Engineer: The target is an integron gene cassette protein from Hahella: MNKDIWLIYHKSSLSPRSSINMDGSDYMVGVSAVPAREMMEAIELFKEHLREDYMAPMELWKCVKWGSGDYGLESEIGADIEESVTLAQASNTTITTGISSEFLADLEEELVAVKPG

The starting minibinder is: SPRKLTLQEAAAVLKEAAKEIVGATSDAKVIADRAVAKFEEVLEQSDLDVIQRFFLKVWLKNQVRYLIKRKNRDEGTDIDASVVLKALDEVPLN

Predicted structure:
Amino acid sequence: MNKDIWLIYHKSSLSPRSSINMDGSDYMVGVSAVPAREMMEAIELFKEHLREDYMAPMELWKCVKWGSGDYGLESEIGADIEESVTLAQASNTTITTGISSEFLADLEEELVAVKPG
Amino acid sequence: SPRKLTLQEAAAVLKEAAKEIVGATSDAKVIADRAVAKFEEVLEQSDLDVIQRFFLKVWLKNQVRYLIKRKNRDEGTDIDASVVLKALDEVPLN
Repeated sequence: MNKDIWLIYHKSSLSPRSSINMDGSDYMVGVSAVPAREMMEAIELFKEHLREDYMAPMELWKCVKWGSGDYGLESEIGADIEESVTLAQASNTTITTGISSEFLADLEEELVAVKPG
Repeated sequence: SPRKLTLQEAAAVLKEAAKEIVGATSDAKVIADRAVAKFEEVLEQSDLDVIQRFFLKVWLKNQVRYLIKRKNRDEGTDIDASVVLKALDEVPLN
């Protein structure tokens, strides 16, 4: 049975040992592209992949099958998802991308700084 | 041979470079050319596999997107970030 690619939208913890923790963040929000035959297998493989990288799921928001749908082909997020799917297919591994909690905190500080005193 | 950058070191270098590049000009094409050149330089200075290089590219794209958005807001410029992001997407990772 051929594998599909499943997209899992999530918030997950990071540790100093996590391979994608480039800035010392405590968590990330993002999308994981998971090669699997069905949804429940994809969720189990996703959890295992995170655990092996010293991460844990905090919130799971969505799990959908990758298809020809509009994943923002008009936006840069869609381009990142498409490339992550390609890499997941080629490597037969879970590929996780997203934004770190330190980056999210920087965005919040900028919004607060713009407000009048 | 010289010591190669780790993923975290490469990310830090690119974050600082992105600040300098976006800060120096409002020309999206110039920003794109300089960002691509710096990204390629950092890839050569690091020993990253294709997946790690992809992570690094997404990291850089996020930094550049944010910096351009902030500059447009703060300085009233109209830099088209998609020009820069598409140029970064064209850099080979293997």

All structures and binding outcomes here are computed, not measured.

The first round is I51H+K61I, both in the binder's third helix. How does it fare?

Analyst: It ranks far lower than the start, our reference. His51 keeps Ile51's contact with the target's Ile95 and adds a hydrogen bond to the Thr96 backbone. Ile61, however, gives up Lys61's salt bridge to the target's Asp80 and finds no lasting partner. Losing that charge pair is a plausible cost, though the two effects can't be separated.

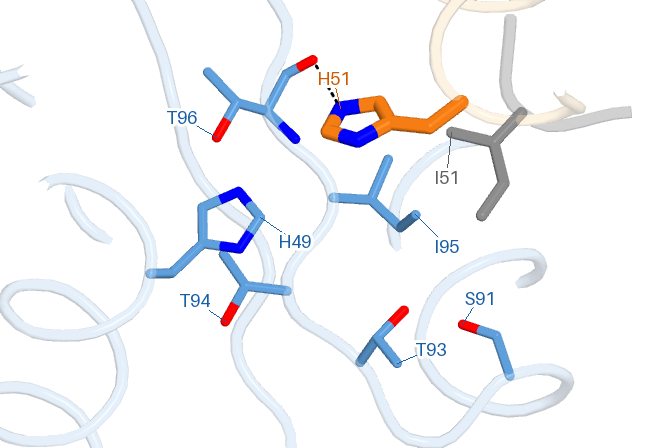
I51H near the target's Ile95 and Thr96, with the old side chain gray, the new one orange and target residues blue. The close-ups each come from a single predicted structure, whose polar contacts are dashed; a bond that most other predictions lack is treated as absent in the text.

Engineer: What about F54R, in the same helix?

Analyst: It is predicted to bind much more weakly. Phe54 lies between a target helix and strand, against Glu83, Ser84, Leu87, Ile95 and Thr97. Arginine keeps only Leu87, the binder shifts, and its Ile51 leaves Ile95. A long, charged chain seems a poor substitute for a flat ring in this partly hydrophobic site.

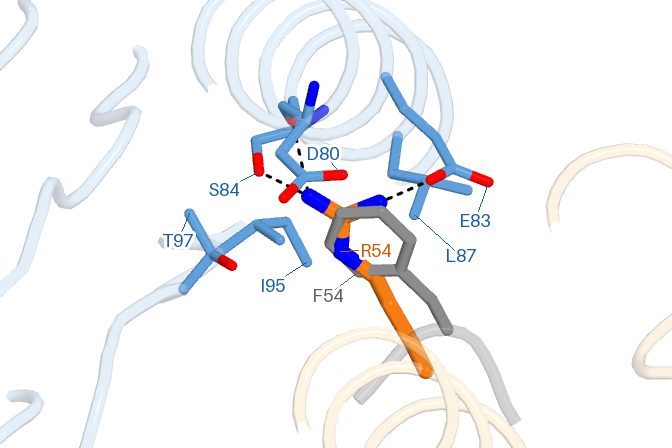
F54R with the target's Glu83, Ser84, Leu87, Ile95 and Thr97.

Engineer: And L7F+K86S, in the first and fourth helices?

Analyst: That pair ranks lower. Phe7 rests on the target's Met22 just as Leu7 does, and position 86 has no stable contact as lysine or serine. The contacts don't account for the drop.

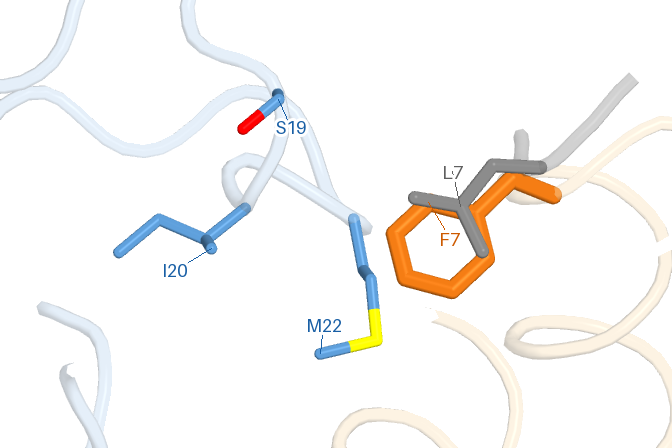
L7F beside the target's Ser19, Ile20 and Met22.

Engineer: What does N62V+Q63H do in the third helix?

Analyst: The result is expected to be a weaker binder. Both positions touch the target's Phe103 before and after, so no lost partner explains it. Valine's branched side chain is generally less comfortable in a helix, which may contribute.

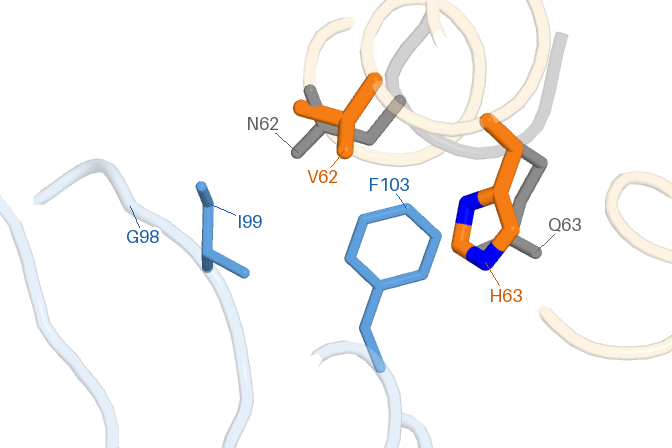
N62V+Q63H near the target's Gly98, Ile99 and Phe103.

Engineer: How does F54P compare?

Analyst: It ranks lower than the reference. Proline still reaches the target's Leu87 and Ile95 but loses Glu83, Ser84 and Thr97, and again the binder moves and its Ile51 comes off Ile95. Proline covers less surface than phenylalanine and lacks the backbone NH a helix uses, so both packing and helix shape may suffer.

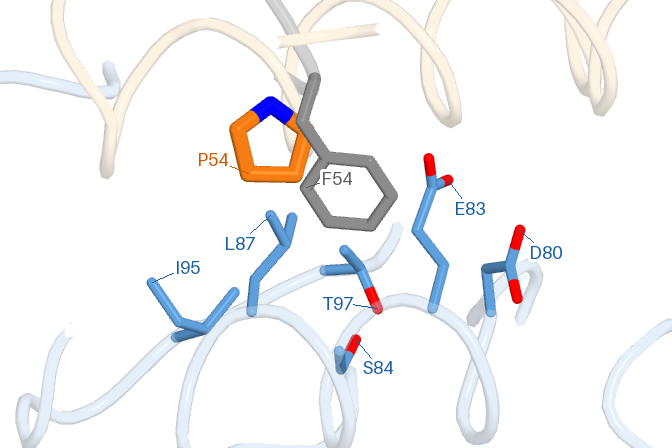
F54P with the target's Glu83, Ser84, Leu87, Ile95 and Thr97.

Engineer: Next is F55L+D89A, in the third and fourth helices.

Analyst: Predicted binding is about the same, so the reference stays. Leu55 keeps the target's Ile20 but loses Phe55's contact with Met22. Ala89 removes a negative charge from beside the target's acidic Asp80 and Glu83, and only grazes the latter. Less repulsion might offset less packing, or neither may matter much.

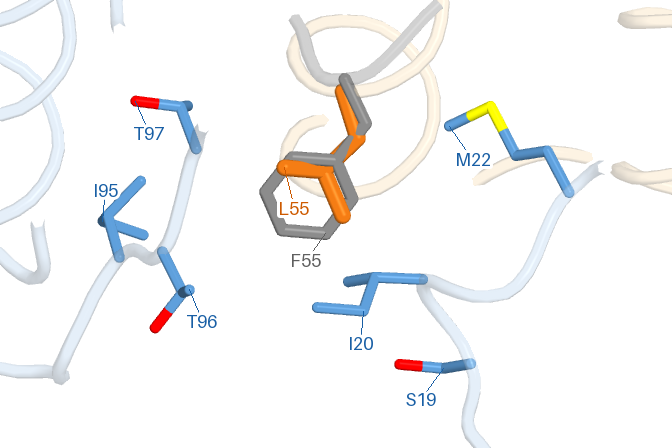
F55L near the target's Ile20 and Met22.

Engineer: What happens with F54Y+N62L?

Analyst: It is expected to be a much weaker binder. Tyr54 keeps most of the ring's packing, loses the target's Thr97, and hydrogen-bonds to Ser84 and the Asp80 backbone. Position 62 moves from the target's Phe103 to Gly78. Either replacement could be responsible, but extra hydrogen bonds clearly don't guarantee a better prediction.

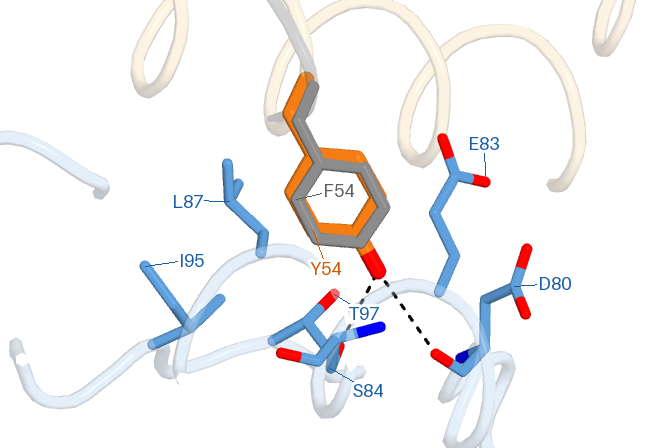
F54Y with the target's Asp80, Glu83, Ser84, Leu87, Ile95 and Thr97.

Engineer: And Q8N+N62D, in the first and third helices?

Analyst: This ranks far lower. Gln8 hydrogen-bonds to the backbone of the target's Asn21 and leans on Met22, while the shorter Asn8 hardly reaches either. Asp62 stays on Phe103 but brings a negative charge to an already acidic target. Both could hurt.

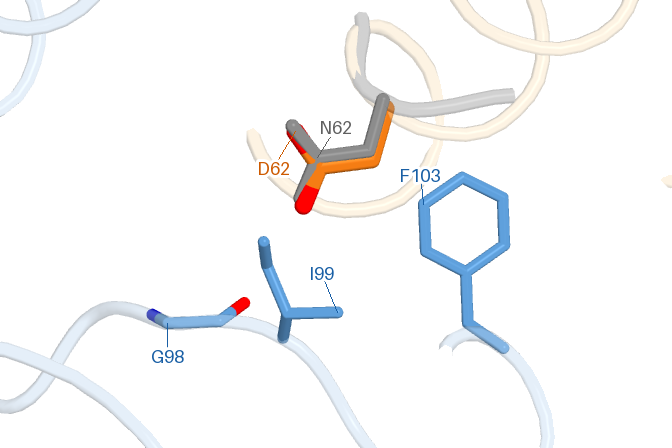
N62D beside the target's Gly98, Ile99 and Phe103.

Engineer: Where does F54Q+Q63I land?

Analyst: It ranks far lower too. The binder has no reliably predicted placement, so I can't describe new contacts. Removing the ring from the target's Leu87 and Ile95 may be the cause, but replacing Gln63, which lies against the target's Phe103, could also matter.

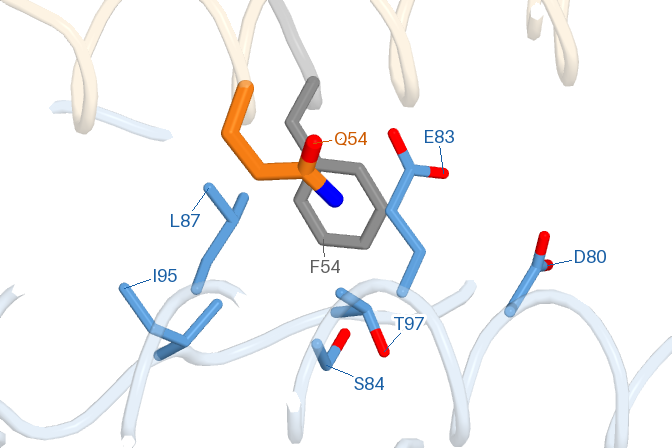
F54Q with the target's Glu83, Ser84, Leu87, Ile95 and Thr97.

Engineer: What about N62L+L85E, in the third and fourth helices?

Analyst: The prediction is for much weaker binding. Leu62 keeps the target's Phe103 and adds Ile99. Glu85 loses Leu85's contact with the target's Glu76, perhaps because the like charges repel. Leu62 has also appeared in another pair that ranks far lower, so it remains a suspect despite the added packing.

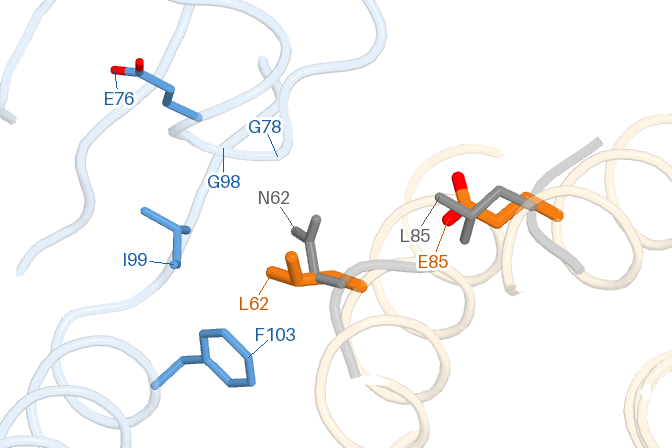
N62L+L85E with the target's Glu76, Ile99 and Phe103.

Engineer: How about K19Q+F54H, in the first and third helices?

Analyst: This design is predicted to bind more tightly and becomes the reference. Position 19 has no persistent target contact either way. His54 still packs against the target's Glu83, Ser84 and Leu87, trading Ile95 and Thr97 for hydrogen bonds to Glu83 and Ser84. The binder's Asp89 also no longer sits close to Glu83. A compact polar ring plausibly suits the site's polar side, though this round can't assign the gain to either replacement.

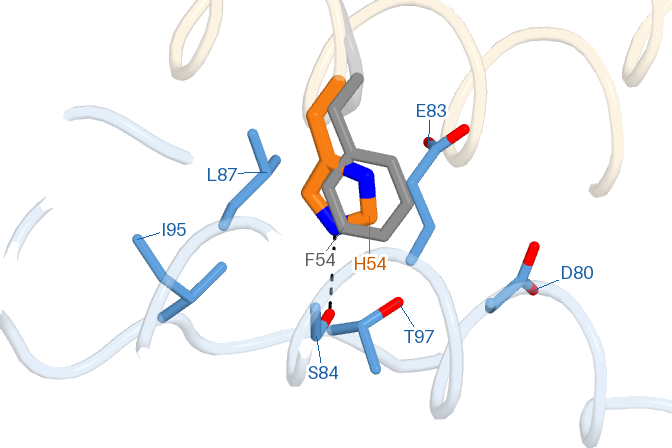
F54H with the target's Glu83, Ser84, Leu87, Ile95 and Thr97.

Engineer: What does F55Q do on that background?

Analyst: It is expected to be a stronger binder, and is carried forward as the reference. In this background Phe55 packs only on the target's Ile20, and glutamine keeps that contact. Elsewhere, the binder's Gln8 and Lys69 gain hydrogen bonds to the backbones of the target's Ser19 and Asp106, respectively. The gain belongs to this single replacement, and I infer that a flexible polar side chain lets the binder settle better.

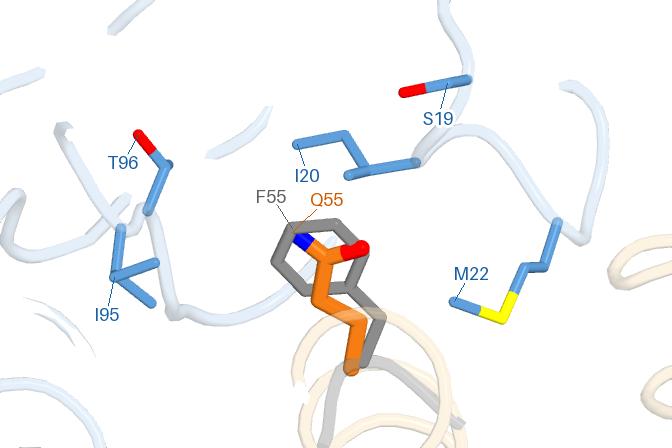
F55Q near the target's Ser19, Ile20 and Met22.

Engineer: What if H54F restores the original ring?

Analyst: It ranks about level, and the reference keeps His54. Phenylalanine regains the target's Ile95 and Thr97 but loses the hydrogen bond to Glu83, and the binder's Asp89 is near Glu83 again. Hydrophobic packing and polar bonding appear to trade evenly here, which cautions against crediting histidine alone for the earlier gain.

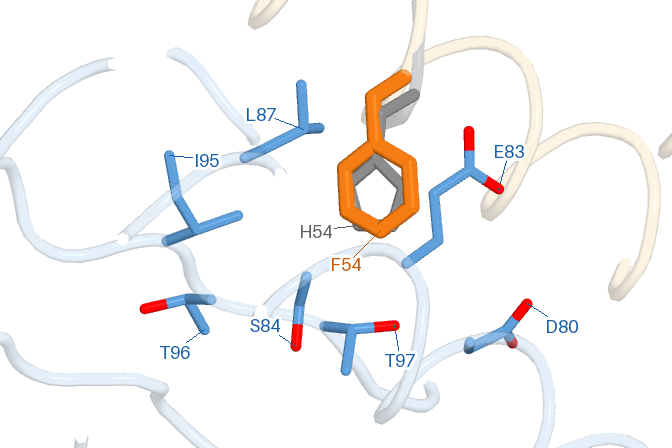
H54F with the target's Glu83, Ser84, Leu87, Ile95 and Thr97.

Engineer: And V50M+L93H, in the third helix and the binder's tail?

Analyst: Together they are predicted to bind more weakly. Met50 touches the target's Leu87 as Val50 does. Leu93 only brushes the target's Glu83, whereas His93 packs against it and forms a hydrogen bond. These contacts look favorable and leave the decline unexplained.

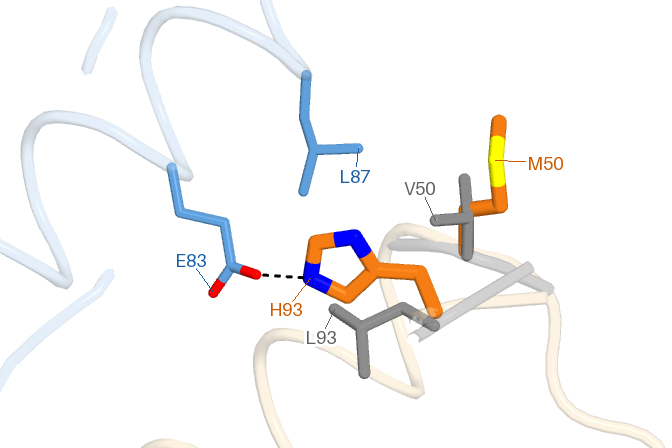
V50M+L93H with the target's Glu83 and Leu87.

Engineer: Does D89E, in the fourth helix, change anything?

Analyst: Its rank is essentially unchanged, so Asp89 stays. The longer glutamate touches the target's Ala79, but swaps a like-charged neighbor, Asp80, for another, Glu76. The repulsion is probably just relocated.

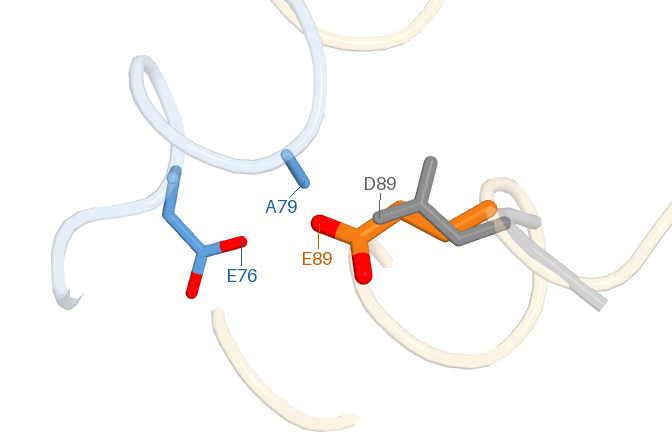
D89E beside the target's Glu76 and Ala79.

Engineer: What about Y66I, in the third helix?

Analyst: It is predicted to bind about as tightly as the reference, and isn't kept. Ile66 retains Tyr66's contacts with the target's Phe103 and Asp106 and adds Leu107. Among other shifts, the binder's Arg73 loses its salt bridge to Asp106. An aromatic ring seems unnecessary at position 66.

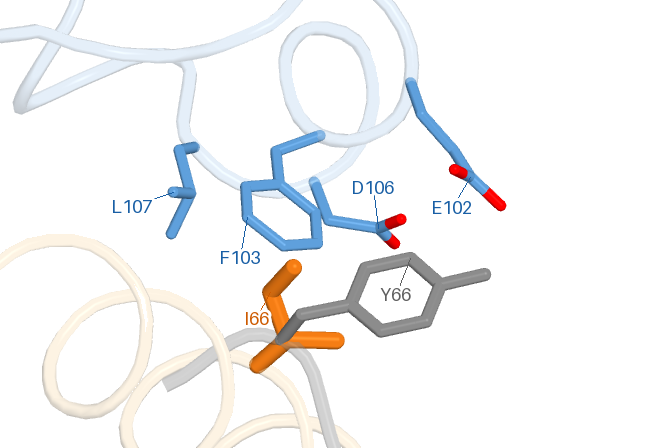
Y66I with the target's Phe103, Asp106 and Leu107.

Engineer: Which design is best overall?

Analyst: The one carrying K19Q+F54H+F55Q, which ranks far higher than the start and has a confidently predicted interface: SPRKLTLQEAAAVLKEAAQEIVGATSDAKVIADRAVAKFEEVLEQSDLDVIQRHQLKVWLKNQVRYLIKRKNRDEGTDIDASVVLKALDEVPLN

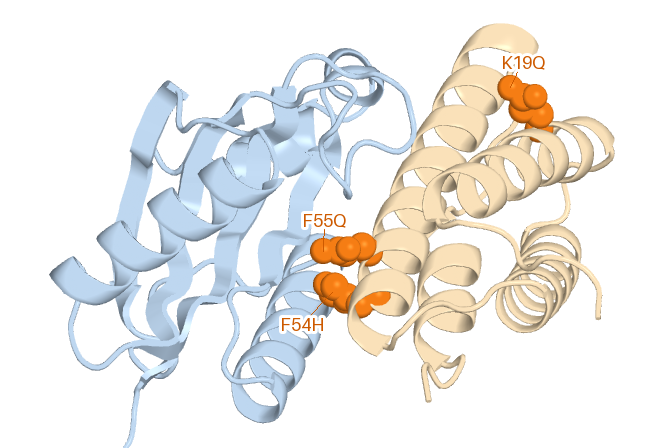
The final complex, with the target pale blue, the binder pale orange and side chains that differ from the start as orange spheres.

Engineer: So what does this target want from a binder?

Analyst: The predictions favor a third helix that carries most of the interface. Position 54 does best with a flat ring, histidine or phenylalanine, against the target's Glu83, Ser84 and Leu87, while the binder's Val50 and Ile51 cover Leu87 and Ile95. Beside the target's Ile20, position 55 prefers glutamine to phenylalanine. The binder's Leu7, Ala11 and Trp59 meet the target's Met22, and Gln8 reaches that loop's backbone.

The target's Phe103 is covered by the binder's Trp59, Asn62, Gln63 and either tyrosine or isoleucine at 66. Positive side chains complement the acidic surface: the binder's Lys57, Lys61, Arg65 and Arg73 pair with the target's Glu83, Asp80, Glu110 and Asp106, respectively.

The predictions argue against arginine or proline at 54. With less certainty, since these come from paired replacements, they also disfavor replacing Asn62, shortening Gln8, removing Lys61's charge or putting an acid at 85.